A nanobody against a Mesorhizobium DUF4241 protein

Our target was a DUF4241 domain-containing protein from an unclassified Mesorhizobium, possibly just one domain of it: MSVCLNWAKGGYQRNRLIKEIDMGRLYLPTGRLVCCDPFSVGEAGPLDLELTPGHYVVRLVQAPMDIWGERVALAAVIFNEDEPDSATPAQRQNMPDKAGIHVESGLACFTDEDTRRLFANRLTAFQHEREDTSYYEAVLEKEFAASASPDGLQTGNRNMHFPVRGDQRNIAMFASGLGDGIYQAEWLMAGTSPCRLVVDFGVLK

The binder began as this 115-residue nanobody: QVQLVESGGALVQPGGSLRLSCAASGFTLSKASTRWYRQAPGKEREWVAGMSGFDGFISYEDSVKGRFTISRDDARNTVYLQMNSLKPEDTAVYYCNVFKGVHYWGQGTQVTVSS

Modelled complex:
């Protein structure tokens, strides 16, 4: 049983140090869900199952990790409250050579494919204007609520409306548990229908 | 204009230590993901160690864990790799990589571990 499925079936309820955090809702106007590093968003694409367009809850699972403090162990988009009976690897549509969620900035995100394209354009425009800094430093750092650990590590998450304040479109951003790396995502299935998408950041065993 | 320059590669005996430096110019390393890769002759380049840009989380490839330490000096705009208990299989060209939405690479520094 995968970590993602085990979590959804209540397998971690005895771990009193696990916290679940509601990040609000993610708007999927196309129903094509993207999971990627927000700073590699130009090379990303939708996952291999298409959802009904709509709004869906985003939930994080945090767990403590030695000197690193609270780490995001799982990130989920909840499509309904059905109990899953299986898990299927989530893969990028039409991109078989790029298995997994590639994190290169220590961040991952959920967004819609249309919102992904808008954000990719914003990042490209920013890079043309400011090669001396990053979009994170110039724009996003001010927007995150972050907790520093004793070692000066920062953690945080942010459900950001985009391209402007008040837009229904948004990007749910969160830390990637074990930092940079390649992580696996799974569709949690109730029969033949997905009920959740979950990313396992390698923190829970 | 953006440049990464590695230094500190040398010939060293097994069990020895070495510190690599990667000095950045043309931008500030703060909040960038920084990494060390290595490439032995005839092998593919492999990831060795990294420090995530968002929250500074540090990770290591299993074969170097406990022996190598990545660090950063923001005042000098430099990232380091302290390598202890060096083994012949650590022989490679070591590359610095920085990610700020675009990847930047240094030209590499040679580390040779042999008796």
């Amino acid at each position: 049983m995968s970590v993602c499925l085990n979590w959804a079936k209540g397998g971690y309820q005895r771990n009193r140090l696990i916290k679940e955090i509601d990040m609000g809702r993610l708007y999927l106007p196309t129903g094509r869900l993207v999971c990627c590093d927000p700073f590699s968003v130009g090379e990303a694409g939708p996952l291999d199952l298409e959802l009904t367009p709509g709004h869906y809850v985003v939930r994080l699972v945090q767990a403590p990790m030695d000197i690193w403090g609270e780490r995001v162990a799982l990130a989920a988009v909840i499509f309904n409250e059905d109990e899953p009976d299986s898990a299927t690897p989530a893969q990028r549509q039409n991109m078989p050579d790029k298995a997994g969620i590639h994190v290169e900035s220590g961040l991952a995100c959920f967004t819609d494919e249309d919102t992904r394209r808008l954000f990719a354009n914003r990042l490209t425009a920013f890079q043309h204007e400011r090669e001396d800094t990053s979009y994170y430093e110039a724009v996003l750092e001010k927007e995150f609520a972050a907790s520093a650990s004793p070692d000066g590590l920062q953690t945080g998450n942010r459900n950001m409306h985009f391209p402007v304040r008040g837009d229904q479109r948004n990007i749910a951003m969160f830390a990637s548990g074990l930092g940079d790396g390649i992580y696996q995502a799974e569709w949690l299935m109730a029969g033949t229908s997905p009920c959740r998408l979950v990313v396992d950041f390698g923190v829970l065993k | 204009q953006v440049q990464l320059v590695e230094s500190g590669g040398a010939l060293v005996q097994p069990g020895g230590s070495l510190r690599l430096s990667c000095a950045a110019s043309g931008f500030t390393l703060s909040k960038a993901s920084t990494r060390w890769y290595r490439q032995a002759p005839g092998k593919e380049r492999e990831w060795v160690a990294g420090m995530s840009g968002f929250d500074g989380f540090i990770s290591y490839e299993d074969s170097v864990k406990g022996r190598f330490t990545i660090s950063r000096d923001d005042a000098r705009n430099t990232v380091y790799l302290q390598m202890n208990s060096l083994k012949p299989e650590d022989t490679a060209v070591y590359y610095c990589n920085v990610f700020k939405g675009v990847h930047y690479w240094g030209q590499g520094t040679q580390v040779t571990v042999s008796s």

I number sequentially along each chain, without an antibody scheme. All structures and binding effects here are computed estimates that would need testing at the bench.

The site was mostly loops, with an acidic face at target Glu104 and Asp180 that met binder Ser33, Arg35 and Ser52. The binder's CDR1 also reached a target helix carrying Tyr136, Glu137 and Glu141. CDR2 lay against hydrophobic patches around target Leu107 and Trp68, and CDR3 approached target Phe39, Gln127 and Ser134. A script chose the swaps, always in the best binder so far, which I call the working design.

1. The first design swapped Phe54 to Val and Lys100 to Asn, and I'd call it a predicted winner for binding. In CDR2, Val54 kept contact with target Gly106, Leu107, Tyr136 and Thr155, but lost others, including Phe144. In CDR3, Asn100 stayed against target Ser134 without lysine's salt bridge to Glu137. Binder Phe27 gained target Thr133, but these mostly reduced contacts did not explain the improvement. This became the working design.

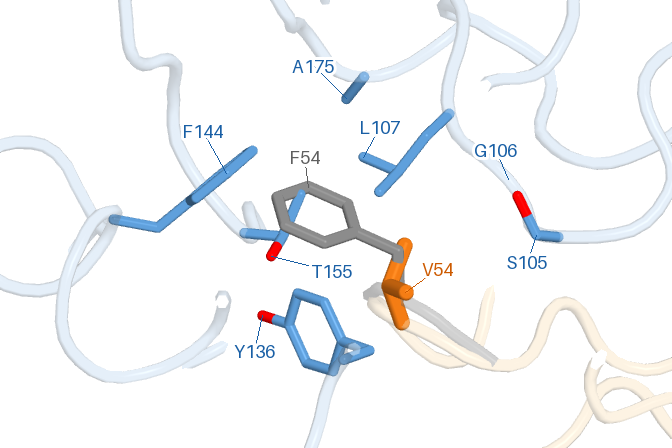
Phe54 to Val near target Leu107, Tyr136 and Phe144, with the old side chain gray, the new one orange and target residues blue. Only one of the repeated predictions is pictured each time, with dashes for its possible hydrogen bonds; some don't hold up in repeat predictions, and the text doesn't count them.

2. Swapping Lys31 to Arg, Val54 to Phe and Asn100 to Phe left predicted binding about the same. Arg31, in CDR1, preserved the salt bridge to target Glu141 and added Tyr136. Phe54 again reached target Phe144 and Ala175, while Phe100 added target Thr133. The extra contact brought no net benefit, so the working design stood.

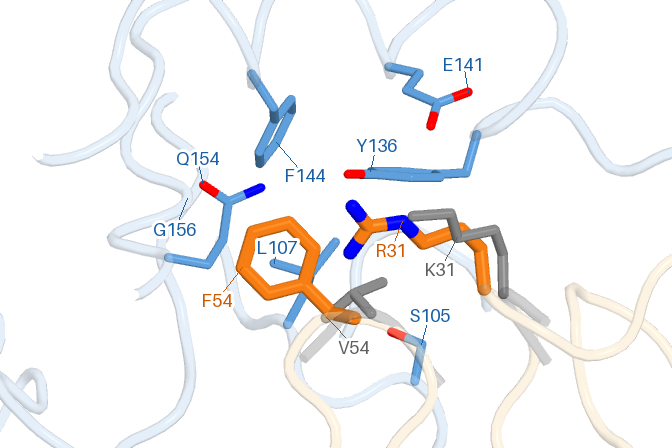
Val54 to Phe and Lys31 to Arg, with target Leu107, Tyr136, Glu141 and Phe144.

3. Arg35 to Glu with Phe57 to Leu gave a large loss in predicted affinity. The binder could no longer be placed reliably. Arg35 had formed salt bridges with target Glu104 and Asp180, which a glutamate would probably repel. Phe57, in CDR2, had covered target Met65, Trp68 and Leu178, a patch leucine might fill less well. Neither swap was kept.

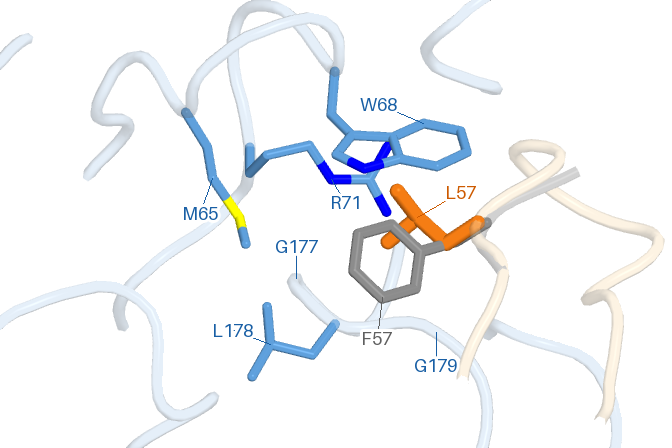
Phe57 to Leu, laid onto the earlier pose, near target Met65, Trp68 and Leu178.

4. Next came Phe27 to Tyr, Ser33 to Arg and Arg35 to Thr, all in CDR1, which I'd call a heavy loser for predicted binding. No dependable pose emerged. Phe27 had rested against target Asp132 and Thr133, and Ser33 had hydrogen-bonded to target Asp180 and the Glu104 backbone. Arginine may have been too bulky at 33, while threonine at 35 removed the charge facing those acids. The working design stayed.

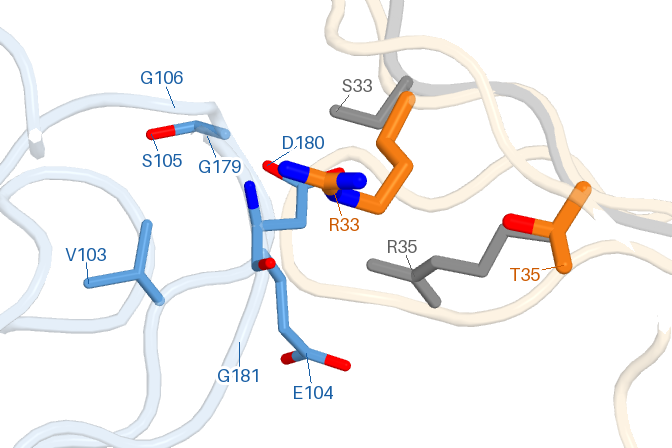
Ser33 to Arg and Arg35 to Thr, laid onto the earlier pose, near target Glu104 and Asp180.

5. Ser33 to Thr, Phe57 to Ile and Gly101 to Arg made predicted binding far weaker, and left the pose uncertain. Threonine kept a hydroxyl but might have crowded serine's hydrogen bonds. Isoleucine removed the ring beside target Trp68, and arginine added bulk where glycine had grazed target Phe39 and Gln127. Any of these could have been responsible, and none went forward.

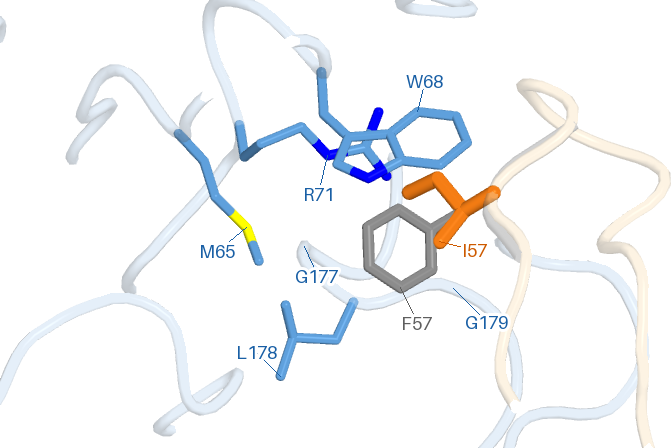
Phe57 to Ile, laid onto the earlier pose, beside target Met65, Trp68 and Leu178.

6. Lys31 to Tyr with Val102 to Lys brought a gain in predicted affinity. Tyr31 traded the salt bridge with target Glu141 for a hydrogen bond and lay along target Tyr136, Glu137 and Glu141. Lys102, in CDR3, made fuller contact with target Gln127 than valine had. Elsewhere, binder Ser52 gained target Gly179, and binder Arg35 lost its salt bridge to target Glu104. Better surface coverage plausibly helped, and both swaps entered the working design.

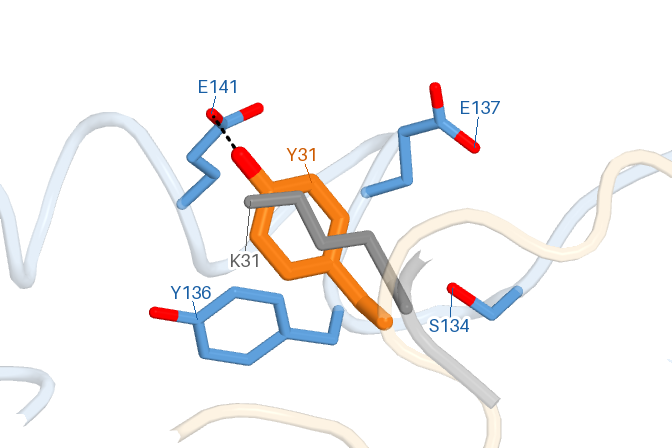
Lys31 to Tyr beside target Tyr136, Glu137 and Glu141.

7. I'd call Tyr31 to Phe with Val54 to Thr roughly neutral for predicted binding. Phe31 covered the same target helix residues without the hydrogen bond to Glu141, suggesting the ring mattered more than its hydroxyl. Thr54 hydrogen-bonded to the target Ser105 backbone, as valine's backbone had, but lost target Gly106. Binder Phe57 also lost target Arg71. The working design was unchanged.

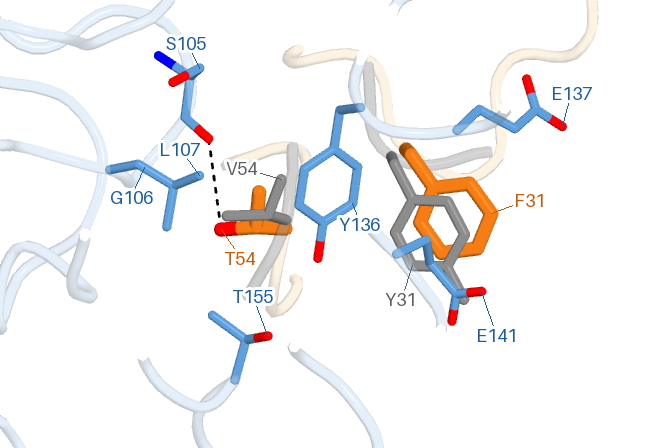
Val54 to Thr and Tyr31 to Phe, with target Ser105, Leu107, Tyr136 and Glu141.

8. Phe27 to Leu with Gly101 to Ser made predicted binding weaker. Leu27 only brushed target Asp132, whereas the ring had covered both Asp132 and Thr133. Ser101 gained a hydrogen bond to target Gln127. Perhaps that failed to repay the lost packing, or perhaps CDR3 needed glycine's flexibility. Both swaps were dropped.

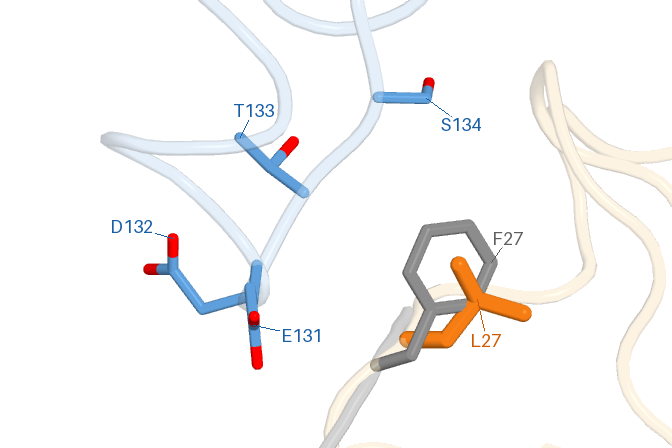
Phe27 to Leu beside target Asp132 and Thr133.

9. Thr28 to Glu, Tyr31 to Lys and Gly101 to Leu produced a large drop in predicted affinity. The pose shifted. Position 28 left its backbone hydrogen bond with target Asp132 for contact with Trp68, and position 31 left the helix for target Leu178, Gly179 and Asp180. Leu101 reached target Leu107 and Thr155, where binder Val54 had been. Since Lys31 had suited the original pose, I suspect the other swaps. None was kept.

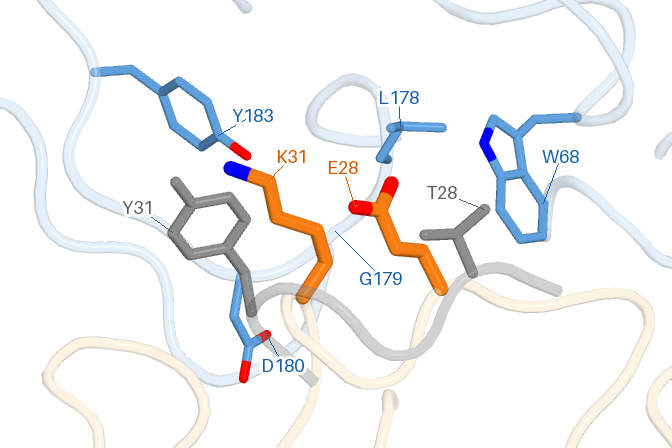
Tyr31 to Lys and Thr28 to Glu, with the old binder laid onto the new pose, near target Trp68, Leu178 and Asp180.

10. I'd call Ser33 to Asp with Asn100 to Asp a major loser for predicted binding. There was no trustworthy pose. Asp33 replaced a hydrogen-bond donor with a negative charge facing target Glu104 and Asp180, a likely repulsion. Asp100 added another where asparagine had lightly touched target Gln127, Thr133 and Ser134. The working design stood.

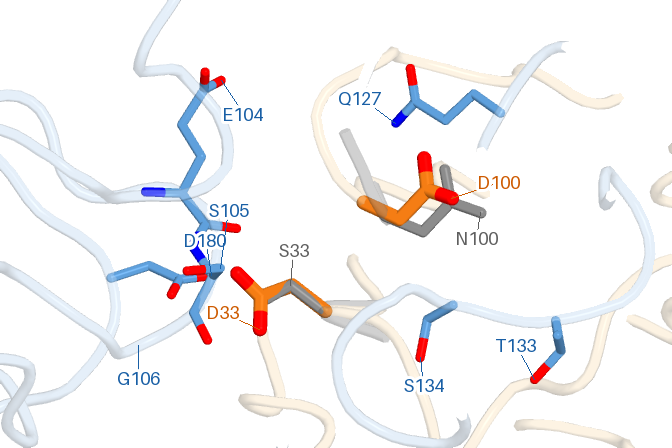
Ser33 to Asp and Asn100 to Asp, laid onto the earlier pose, near target Glu104, Ser134 and Asp180.

11. Thr28 to Val, Gly53 to Asp and Phe99 to Ile made predicted binding much weaker, with no settled placement. Thr28 had bonded to target Asp132 through its backbone, which valine could in principle do too. Gly53, in CDR2, had skimmed target Ser105, perhaps leaving little room for aspartate. Isoleucine removed the CDR3 ring that lay against target Phe39, Glu104 and Ser105. All were discarded.

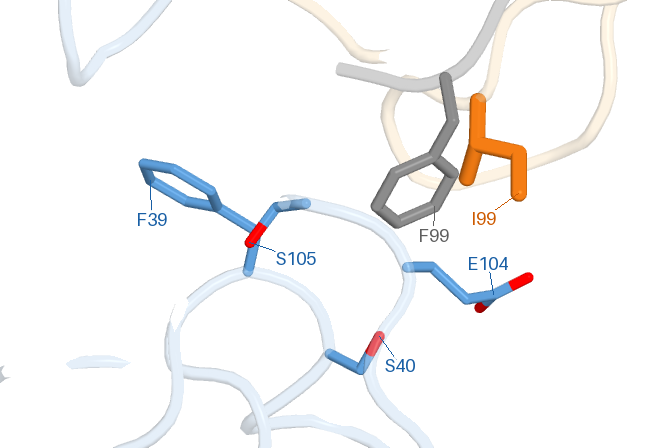
Phe99 to Ile, laid onto the earlier pose, beside target Phe39, Glu104 and Ser105.

12. Ser52 to Lys, Asn100 to Asp and Gly101 to Arg meant a steep loss in predicted affinity. The binder took a different pose. Lys52 touched target Asp180 but lost serine's hydrogen bonds to it, despite the complementary charge. Asp100 drifted toward target Ser105 and Gly106, while Arg101 reached target Leu107, Tyr136 and Gln154. The longer side chains may not have fitted the original arrangement, and the working design remained.

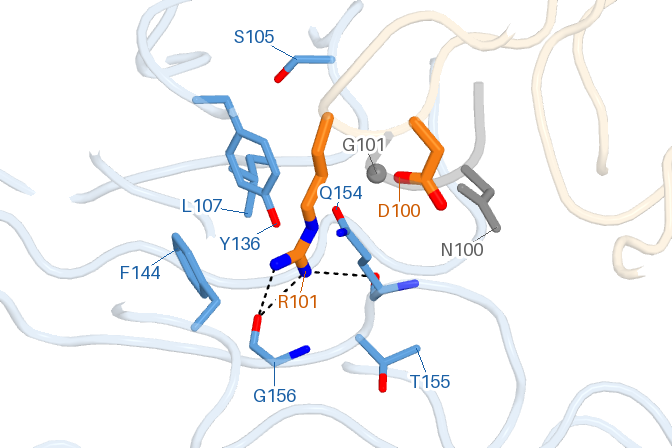
Gly101 to Arg and Asn100 to Asp, with the old binder laid onto the new pose, near target Ser105, Leu107 and Tyr136.

13. I'd call Gly53 to Tyr, Gly56 to Pro and Phe99 to Ile a severe loser for predicted binding. The complex could not be modelled with confidence. The glycines had sat lightly against target Ser105 and Trp68, respectively, and a bulky ring and a rigid proline could have distorted CDR2. The ring beside target Phe39 was again missing. Nothing carried forward.

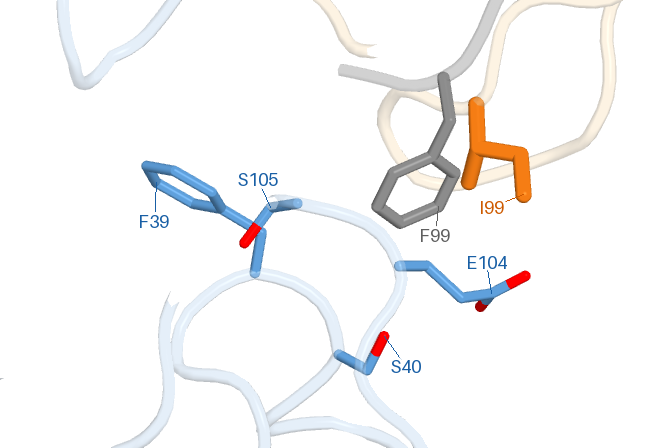
Phe99 to Ile, laid onto the earlier pose, near target Phe39 and Ser40.

14. Ser30 to Arg, Ala32 to Leu and Val54 to Phe made predicted binding stronger. In CDR1, Arg30 only grazed target Glu137, as serine had, and Leu32 picked up a faint contact with target Ser134. Phe54 lost target Thr155 but reached Phe144, Gly156 and Ala175. Binder Asn100 now hydrogen-bonded to the target Thr133 backbone and lay against Ser134, while binder Ser52 lost target Gly179. Fuller hydrophobic packing may have helped, but Phe54 had also appeared in design 2 without a net gain. All three joined the working design.

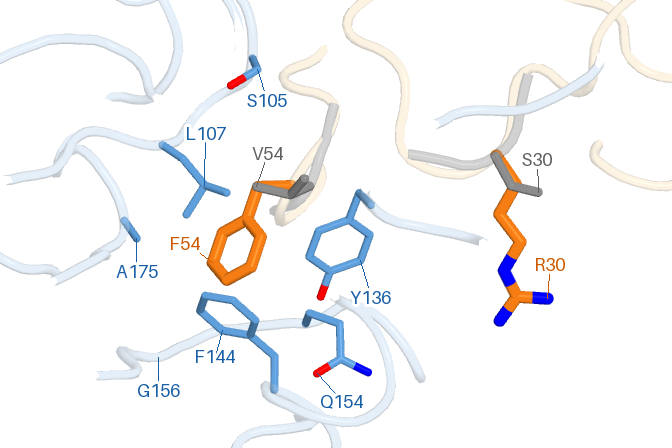
Val54 to Phe and Ser30 to Arg, with target Leu107, Tyr136, Phe144 and Ala175.

15. Tyr31 to Arg with Asn100 to Phe gave a loss in predicted affinity. Arg31 formed a salt bridge with target Glu141, as did binder Arg30, but covered less of the helix. Phe100 lay against target Glu131, Thr133 and Ser134 without asparagine's hydrogen bonds to Gln127 and Thr133. Both residues had been tolerated in design 2, so the cost probably reflected the contacts they now replaced. Neither was kept.

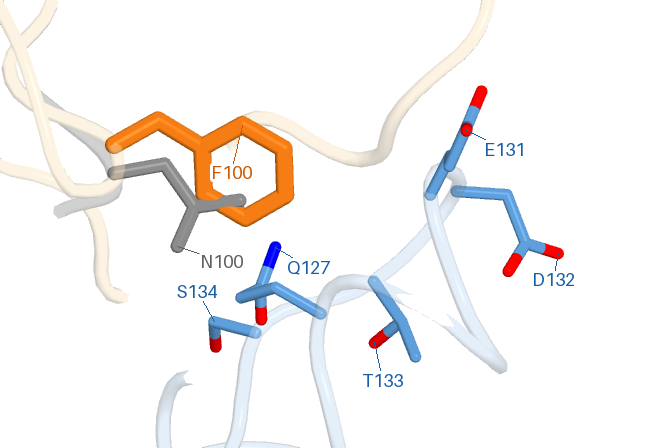
Asn100 to Phe beside target Gln127, Glu131, Thr133 and Ser134.

Design 14 was the best overall, with a confidently modelled interface and far better predicted binding than the start. It carried Arg30, Tyr31, Leu32, Asn100 and Lys102, with the original Phe54 restored: QVQLVESGGALVQPGGSLRLSCAASGFTLRYLSTRWYRQAPGKEREWVAGMSGFDGFISYEDSVKGRFTISRDDARNTVYLQMNSLKPEDTAVYYCNVFNGKHYWGQGTQVTVSS

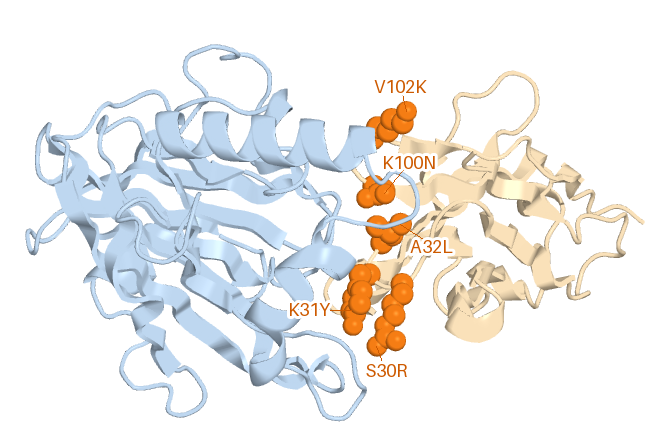
The final complex, with the target pale blue, the binder pale orange and side chains that differ from the start as orange spheres.

So what did this target want? Swaps always came in groups, so each preference is an inference. At target Glu104 and Asp180, the predictions favored small hydrogen-bonding serines at binder positions 33 and 52, with a positive Arg35 alongside. They favored aromatic rings at binder 27 against target Asp132, at 31 along the Tyr136 helix, at 57 against Trp68, and at 99 against Phe39.

Binder position 54, facing target Leu107 and Tyr136, accepted valine, threonine or phenylalanine. The best design also paired binder Asp55 with target Arg71 and used a neutral, polar Asn100 against the target's Thr133 loop. The predictions argued against acids at binder 33, 35 or 100, against trading the rings at 27, 57 and 99 for aliphatic side chains, and against replacing the glycines at 53, 56 and 101.